How do you grip a protein surface that is greasy and positively charged at once? This patch offers a binder an exposed strand, a loop, and helices where lysine and arginine sit among nonpolar side chains. A binder must cover the greasy parts without burying charge it cannot pair.

The target is a NifB/NifX family molybdenum-iron cluster-binding protein from an unclassified Butyrivibrio. The binder is a nanobody. Structures here are modelled, and every verdict on binding comes from a computed score of the interface, not from an experiment.

Target sequence: MSYLIAVATSDGEIIDTHFGHADSFLILEVDEDGNYEEIEERDVRSACGGGEDCVRCSGSIMNDVAENLKDVDFVLCARSGPHAEEVLRRYGIAILDVIMPIDKAVPKIHKFRERYRTNVLI

Starting nanobody: QVQLQESGGGLVQAGGSLRLSCAASGSIEDLYLAGWYRQAPGKEREFVAGILSGGTAYYADSVKGRFTISRDNAKNTVYLQMNSLKPEDTAVYYCAVAEYEINVDSRLWAFFMDYWGQGTQVTVSS

Predicted complex (target, then binder):
Amino acid sequence: MSYLIAVATSDGEIIDTHFGHADSFLILEVDEDGNYEEIEERDVRSACGGGEDCVRCSGSIMNDVAENLKDVDFVLCARSGPHAEEVLRRYGIAILDVIMPIDKAVPKIHKFRERYRTNVLI
Amino acid sequence: QVQLQESGGGLVQAGGSLRLSCAASGSIEDLYLAGWYRQAPGKEREFVAGILSGGTAYYADSVKGRFTISRDNAKNTVYLQMNSLKPEDTAVYYCAVAEYEINVDSRLWAFFMDYWGQGTQVTVSS
Repeated sequence: MSYLIAVATSDGEIIDTHFGHADSFLILEVDEDGNYEEIEERDVRSACGGGEDCVRCSGSIMNDVAENLKDVDFVLCARSGPHAEEVLRRYGIAILDVIMPIDKAVPKIHKFRERYRTNVLI
Repeated sequence: QVQLQESGGGLVQAGGSLRLSCAASGSIEDLYLAGWYRQAPGKEREFVAGILSGGTAYYADSVKGRFTISRDNAKNTVYLQMNSLKPEDTAVYYCAVAEYEINVDSRLWAFFMDYWGQGTQVTVSS
């Protein structure tokens, strides 16, 4: 059974973007063997618009982003925060803050997911 | 590519001390996280201690106050000083490092380790 990962990335290669600053997410479909394909790029409104001028993020926009991603199992971004984590958790979406190449991250997520499913844990 | 070699394991009586070393085949100064894990027969591998590139150290509750993790970037080596050893500390100890920045809960660090050593046996007799 395949699953989806949303990645906040500026170049399509490195997970490098803050969740709230992302204008789009790269969507990966991962098969049961851990192989993946990029299937689309989803546009979203930036919850923390205004770049460095924004000291706070819009909770309503963040909820809209989470709704847009409700079919996704994992979100990978450079940074998020407890609010983003809380909102996404309500949709059953795990968010992980990492800065690394996408092709290094996906195998790690796949291994984590297999361990999680096998142990029937969080 | 980084290769890790543990040493310093062995047999020790309860209450004793051991110092584990993890020698890296490359510079560890640029690695984000180094850590120690252990696995006893029939049990899952568990986190023991970790140290960030900036020197901040983290410990499992079961070893806090008894074990100290450190790193020597000039020698490309990570250490685990184990004091007041108990029979329950008996396990194979593994060194692990993560190359990339991870800002996840420490319970998830194992999934993001890029390189693992082969392990060194620590046996604590009662």

Numbering simply runs along each chain, not by an antibody scheme. In the starting model, the binder's CDR3 does most of the work. Its E101 and N103 form backbone-to-backbone hydrogen bonds with the target's I99 and D97, its F111 and F112 lie against the helix around K108–R115, and its D114 forms a salt bridge with K108.

## Candidate 1: A57T + A98L + Y100F + L108M

Does the starting design lose binding with A57T + A98L + Y100F + L108M? No, binding is predicted to improve, and all four mutations carry forward. In CDR3, Y100 touches the target's M100 and P101; F100 keeps both and adds K104. L108 rests on F112, while M108 also reaches L96 and L121. T57, in CDR2, and L98 have no steady contact. Losing the tyrosine's hydroxyl may suit this largely nonpolar spot, though the mutations came together.

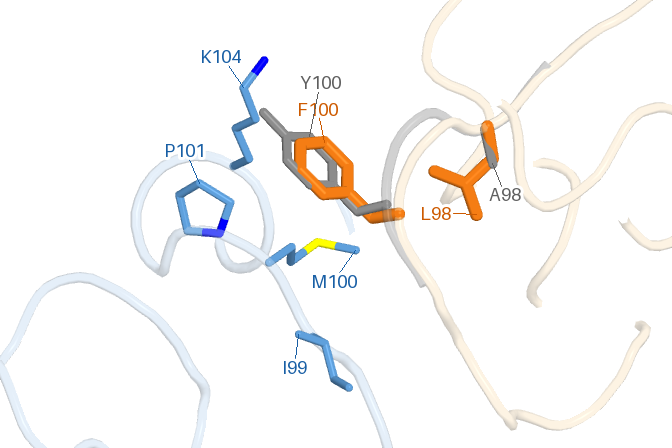
Y100F and A98L beside the target's I99, M100, P101 and K104, with the old side chains gray, the new ones orange and the target's residues blue. Dashes in these pictures mark polar contacts in a single prediction; the description keeps to bonds found in a majority of the models.

## Candidate 2: F100L + E101R + D105Q

If F100L + E101R + D105Q were made in CDR3, would the result be a stronger or weaker binder? Much weaker, by prediction. In the current lead, F100 covers M100, P101 and K104, E101 pairs backbone to backbone with I99 and touches its side chain, and D105 meets L121. The variant's model is too uncertain to show what replaces these contacts. Leucine lacks phenylalanine's aromatic ring, which may matter, but E101R also reverses a charge, and the effects cannot be separated.

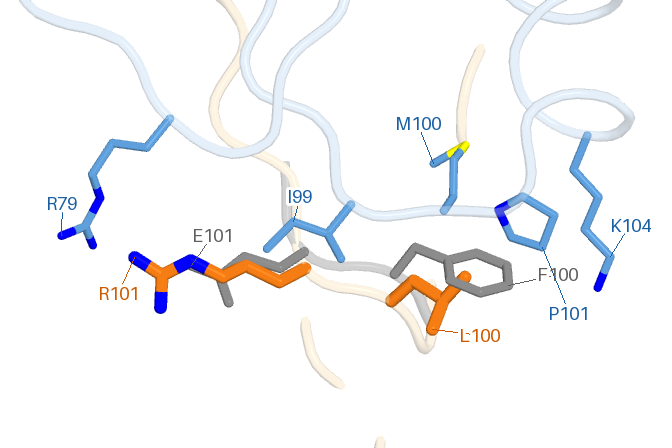
F100L and E101R near the target's I99, M100, P101, K104 and R79.

## Candidate 3: F100L + I102Y + V104D + D114S

For the F100L + I102Y + V104D + D114S variant, which way does binding move? Sharply downward, the model predicts. The lead's I102 sits against V98, V104 against L96, and D114 in its salt bridge with K108, while F100 covers the M100–K104 stretch. No reliable pose emerges for the variant. A plausible inference is that V104D sets a charge against nonpolar L96 while D114S removes one that K108 was using.

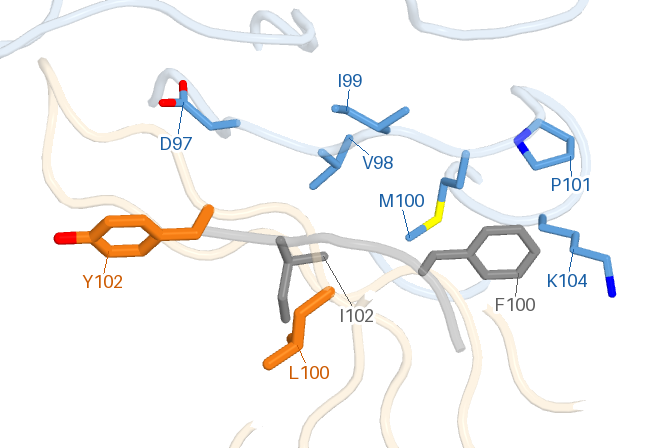
F100L and I102Y laid onto the earlier design's pose, near the target's D97, V98, I99, M100, P101 and K104.

## Candidate 4: V104I + R107L

Is binding lost with V104I + R107L? No, it is predicted to strengthen, and both CDR3 mutations join the lead. I104 stays against L96, as V104 did. R107 had used its side chain to hydrogen-bond the backbone of V120; L107 gives that up and instead nestles among F112, Y116 and V120. A nonpolar side chain probably suits those neighbors better than a charged one, though V104I may contribute too.

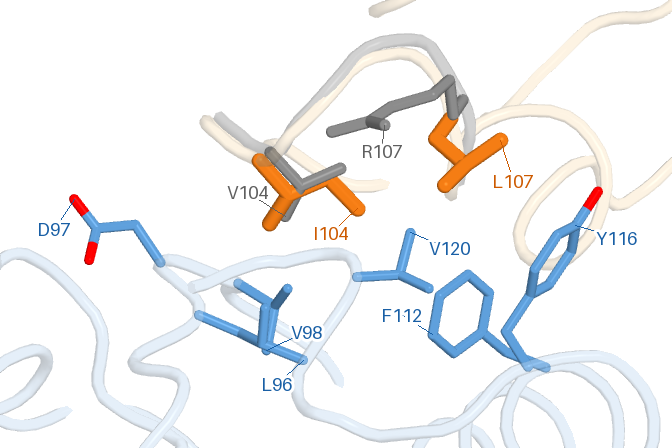
R107L and V104I near the target's L96, D97, V98, F112, Y116 and V120.

## Candidate 5: F100W + F111E + F112M + D114Y

Would F100W + F111E + F112M + D114Y make a stronger or weaker binder? Far weaker, according to the prediction. These CDR3 positions hold much of the lead's interface: F100 at M100, P101 and K104; F111 across K111, F112, R115 and Y116; F112 against V98, M100, K108 and I109, with a backbone hydrogen bond to K108; and D114 paired with K108. The variant has no dependable pose. Losing D114's negative charge beside K108 is one likely cost among several possible ones.

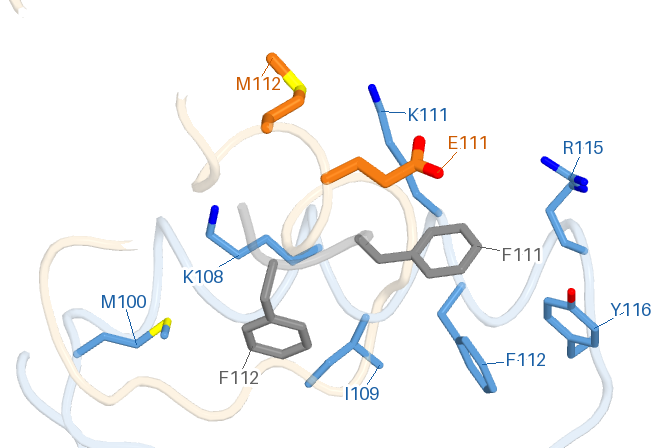
F112M and F111E laid onto the earlier design's pose, near the target's M100, K108, I109, K111, F112, R115 and Y116.

## Candidate 6: I104L + D105N + L107F

Which way does binding go for the I104L + D105N + L107F variant? Downward, by a plain margin in the prediction. In CDR3, L104 keeps L96 and adds V98, but N105 loses D105's contact with L121. F107 holds on to Y116 yet gives up F112 and V120, and M108 no longer reaches L96. The bulkier phenylalanine may fit this pocket less well than leucine, so being greasy is not enough by itself.

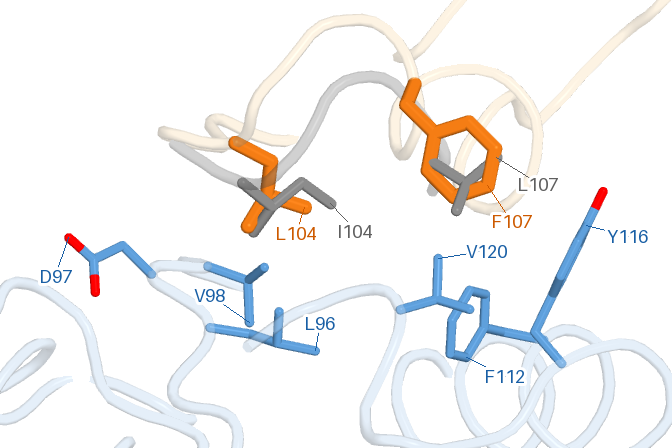
L107F and I104L near the target's L96, D97, V98, F112, Y116 and V120.

## Candidate 7: I102K + N103Y + M108Y

Does the lead lose binding with I102K + N103Y + M108Y? Yes, a large decline is predicted. All three lie in CDR3: I102 covers V98, N103 pairs its backbone with that of D97, and M108 touches L96, F112 and L121. The modelled pose is not trustworthy enough to trace their replacements. I102K would set a positive charge against nonpolar V98, a likely penalty, but the other two changes could matter as much.

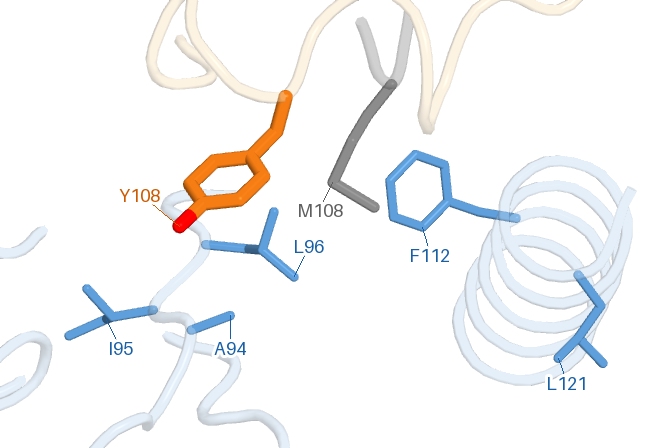
M108Y near the target's A94, I95, L96, F112 and L121.

## Candidate 8: N103V + F112T

If N103V + F112T were made, would you expect a stronger or weaker binder? Much weaker, the prediction says. N103 supplies the backbone pairing with D97, and the binder's F112 covers V98, M100, K108 and I109 while its backbone bonds to K108. The variant yields no reliable pose. Threonine is much smaller and more polar than phenylalanine, so it probably covers that nonpolar surface poorly.

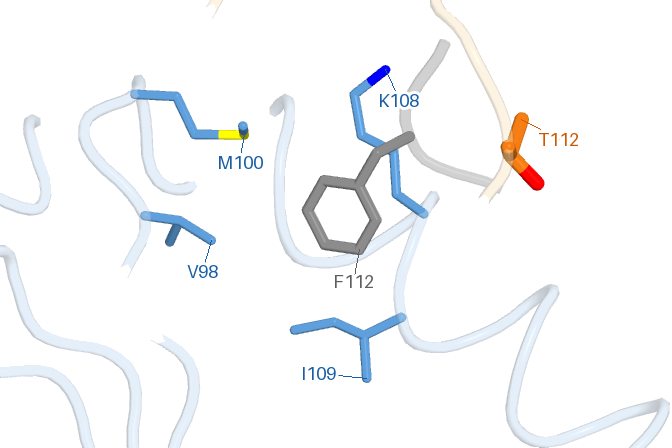
F112T laid onto the earlier design's pose, near the target's V98, M100, K108 and I109.

## Candidate 9: E101D + I104H + F111E

For E101D + I104H + F111E, what direction does binding take? Steeply downward, as predicted. D101 keeps the backbone bond with I99 but not the side-chain contact, and H104 loses its steady hold on L96. E111 gains a salt bridge with R115 and still touches K111, but gives up F112 and Y116. The pose shifts: the binder's W109 newly meets L96 and F112, while D105 leaves L121 and L107 leaves F112 and Y116. The new salt bridge apparently does not repay the lost nonpolar contact.

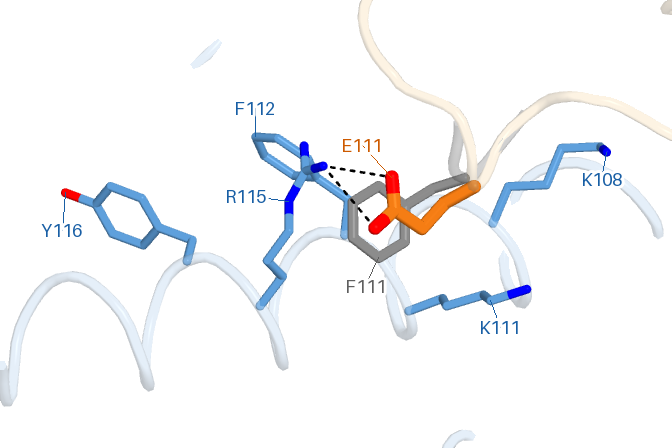
F111E near the target's K108, K111, F112, R115 and Y116.

## Candidate 10: I104T + F111Q + F112I

Is binding lost with I104T + F111Q + F112I? Yes, and heavily, in the prediction. The lead's I104 meets L96, F111 spans K111, F112, R115 and Y116, and F112 covers V98, M100, K108 and I109. What the new CDR3 side chains do is unclear, since the pose cannot be trusted. Both aromatic rings are gone, which probably hurts, though I104T clouds the comparison.

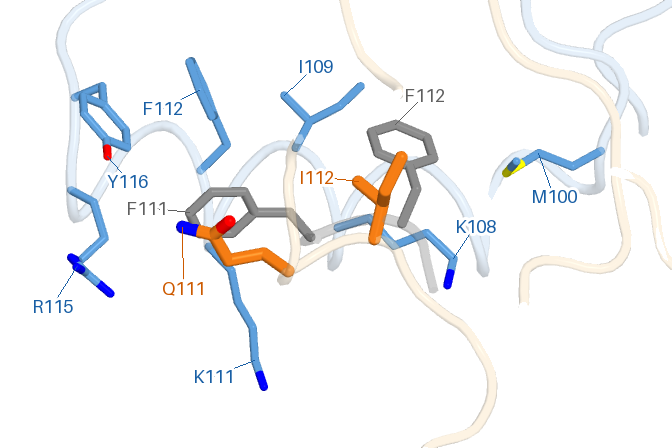
F111Q and F112I laid onto the earlier design's pose, near the target's M100, K108, I109, K111, F112, R115 and Y116.

## Candidate 11: E101S + F111K

Would E101S + F111K give a stronger or weaker binder? Far weaker, by the model's estimate. E101 sits at I99, with its backbone bond and side-chain contact, and F111 lies across K111, F112, R115 and Y116. No convincing pose shows how S101 and K111 of the binder would sit. A lysine here would face the target's own K111 and R115, so like-charge repulsion is a reasonable suspicion.

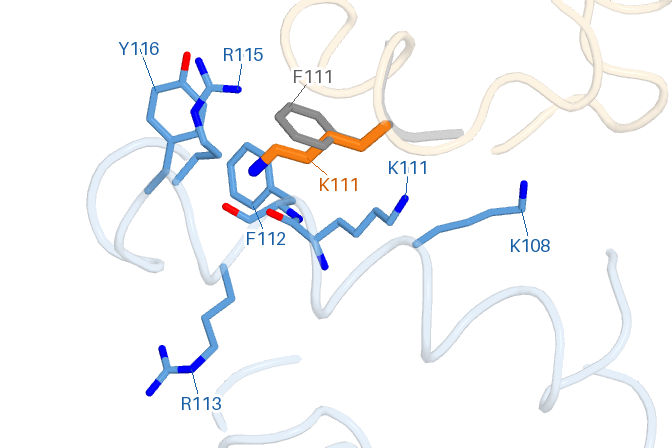
F111K laid onto the earlier design's pose, near the target's K108, K111, F112, R113, R115 and Y116.

## Candidate 12: E29S + F100Q + M108I

For the E29S + F100Q + M108I variant, does binding rise or fall? It falls a long way, in the prediction. Position 29, in CDR1, has no steady contact before or after. In CDR3, Q100 keeps M100 and K104 but loses P101, while I108 keeps F112 but loses L96 and L121. I104 gains D97, yet D105 drops L121 and L107 drops F112 and Y116. Polar glutamine is probably a poorer cover than phenylalanine here.

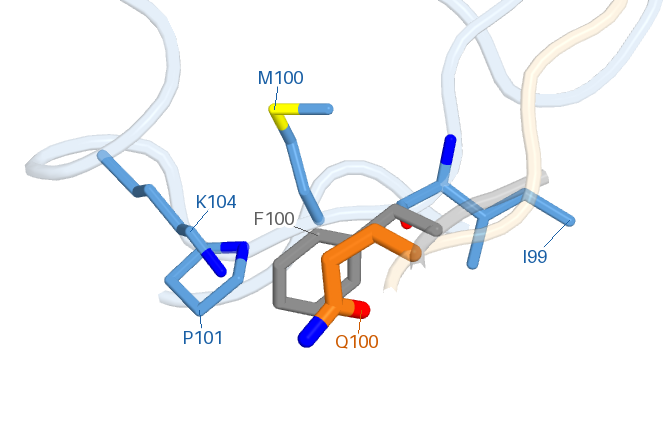
F100Q near the target's I99, M100, P101 and K104.

## Candidate 13: D30R + E101N + D105P

Does D30R + E101N + D105P cost the lead its binding? No, binding is predicted to improve, and all three mutations carry forward. R30, in CDR1, makes no steady contact, like D30 before it. In CDR3, N101 preserves both the backbone bond and the side-chain contact with I99, and P105 still meets L121. Swapping a charged residue for nonpolar proline beside L121 may help, but the contacts barely change and do not fully explain the gain.

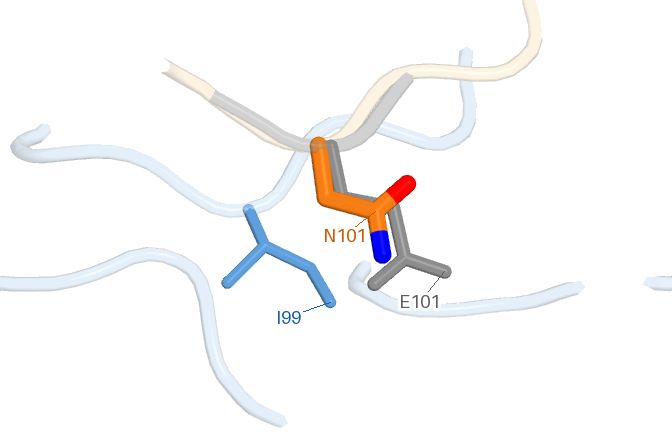
E101N beside the target's I99.

## Candidate 14: L98M + F100M + I104Y + P105S

If L98M + F100M + I104Y + P105S were made, would binding be stronger or weaker? Much weaker, as computed. In this CDR3, L98 only grazes K108, but F100 covers M100, P101 and K104, I104 meets L96, and P105 meets L121. The variant's pose is too doubtful to compare contact by contact. F100M removes an aromatic ring and P105S puts a polar group near L121; either could contribute.

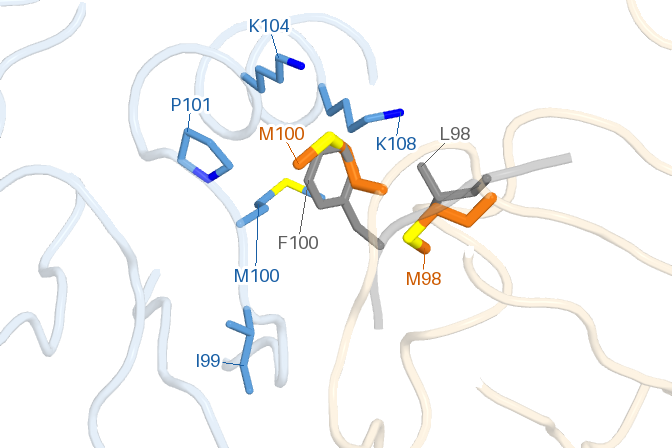
F100M and L98M near the target's I99, M100, P101, K104 and K108.

## Candidate 15: N101S + I104V + L107K + F112V

Which way does N101S + I104V + L107K + F112V push binding? Strongly downward, the prediction indicates. The lead's N101 holds I99, I104 meets L96, L107 sits among F112, Y116 and V120, and the binder's F112 covers V98, M100, K108 and I109. None of the replacements can be placed with confidence. L107K brings a charge into a mostly nonpolar pocket, and F112V shrinks a large aromatic side chain, so both are suspects.

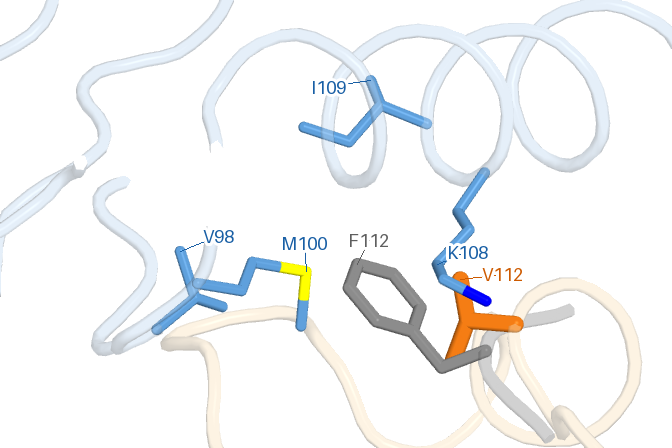
F112V laid onto the earlier design's pose, near the target's V98, M100, K108 and I109.

## Candidate 16: L98Y + L107D

Is binding lost with L98Y + L107D? Yes, a plain decline is predicted. Y98 gains M100, but D107 keeps only F112, losing Y116 and V120. The pose shifts too: F100 leaves M100, P101 and K104, while N103 gains side-chain contact with D97, P105 reaches L96 and M108 reaches F74. An acidic side chain is probably a poor match for the nonpolar pocket at 107, though L98Y may drive some of the shift.

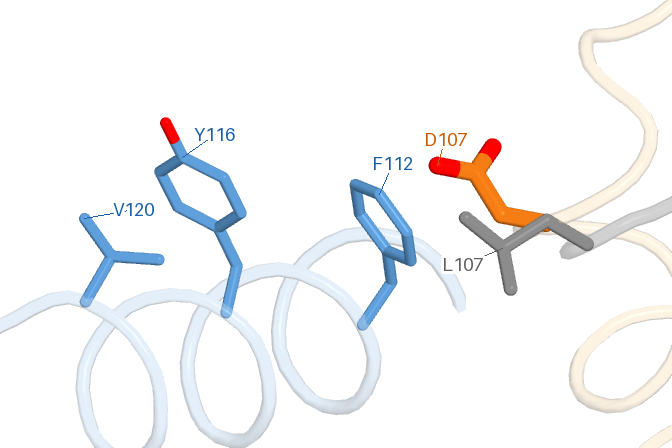
L107D near the target's F112, Y116 and V120.

## The final lead

The best design overall is the lead from candidate 13, carrying the mutations of candidates 1, 4 and 13. It is predicted to be a far stronger binder than the starting nanobody. Whether it binds in reality is unknown.

Final sequence: QVQLQESGGGLVQAGGSLRLSCAASGSIERLYLAGWYRQAPGKEREFVAGILSGGTTYYADSVKGRFTISRDNAKNTVYLQMNSLKPEDTAVYYCAVLEFNINIPSLMWAFFMDYWGQGTQVTVSS

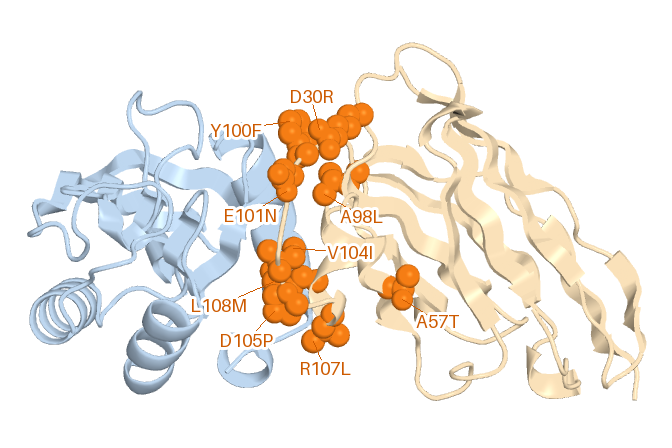
The whole final complex, with the target pale blue, the binder pale orange, and side chains that differ from the start shown as orange spheres.

## What this target wants from a binder

The predictions favor a CDR3 that pairs its backbone with the target's strand and loop while filling the surroundings with well-sized nonpolar side chains. Every candidate combined several mutations, so these lessons are patterns, not isolated effects.

Along the strand, positions 101 and 103 carry the backbone bonds to I99 and D97. Asparagine serves at both in the final lead. Between them, I102 covers V98, and the variants with lysine or tyrosine there fared badly. Isoleucine at 104 suits L96; acidic, polar or aromatic replacements all appeared in losing sets. At 105, proline against L121 is favored over the polar residues tried.

Against the helices, aromatic side chains look most valuable. Phenylalanine is favored at 100, 111 and 112, and every set that replaced one was predicted to be much weaker. At 107, leucine fits among F112, Y116 and V120 better than the charged or bulkier options tried, and at 108 methionine reaches L96, F112 and L121.

Charge pays where it has a partner. D114 pairs with K108, and in the final model the framework's E44 pairs with R115. What to avoid is charge pressed against the nonpolar patches, added positive charge near K111 and R115, and trading F111's broad contact for a single salt bridge.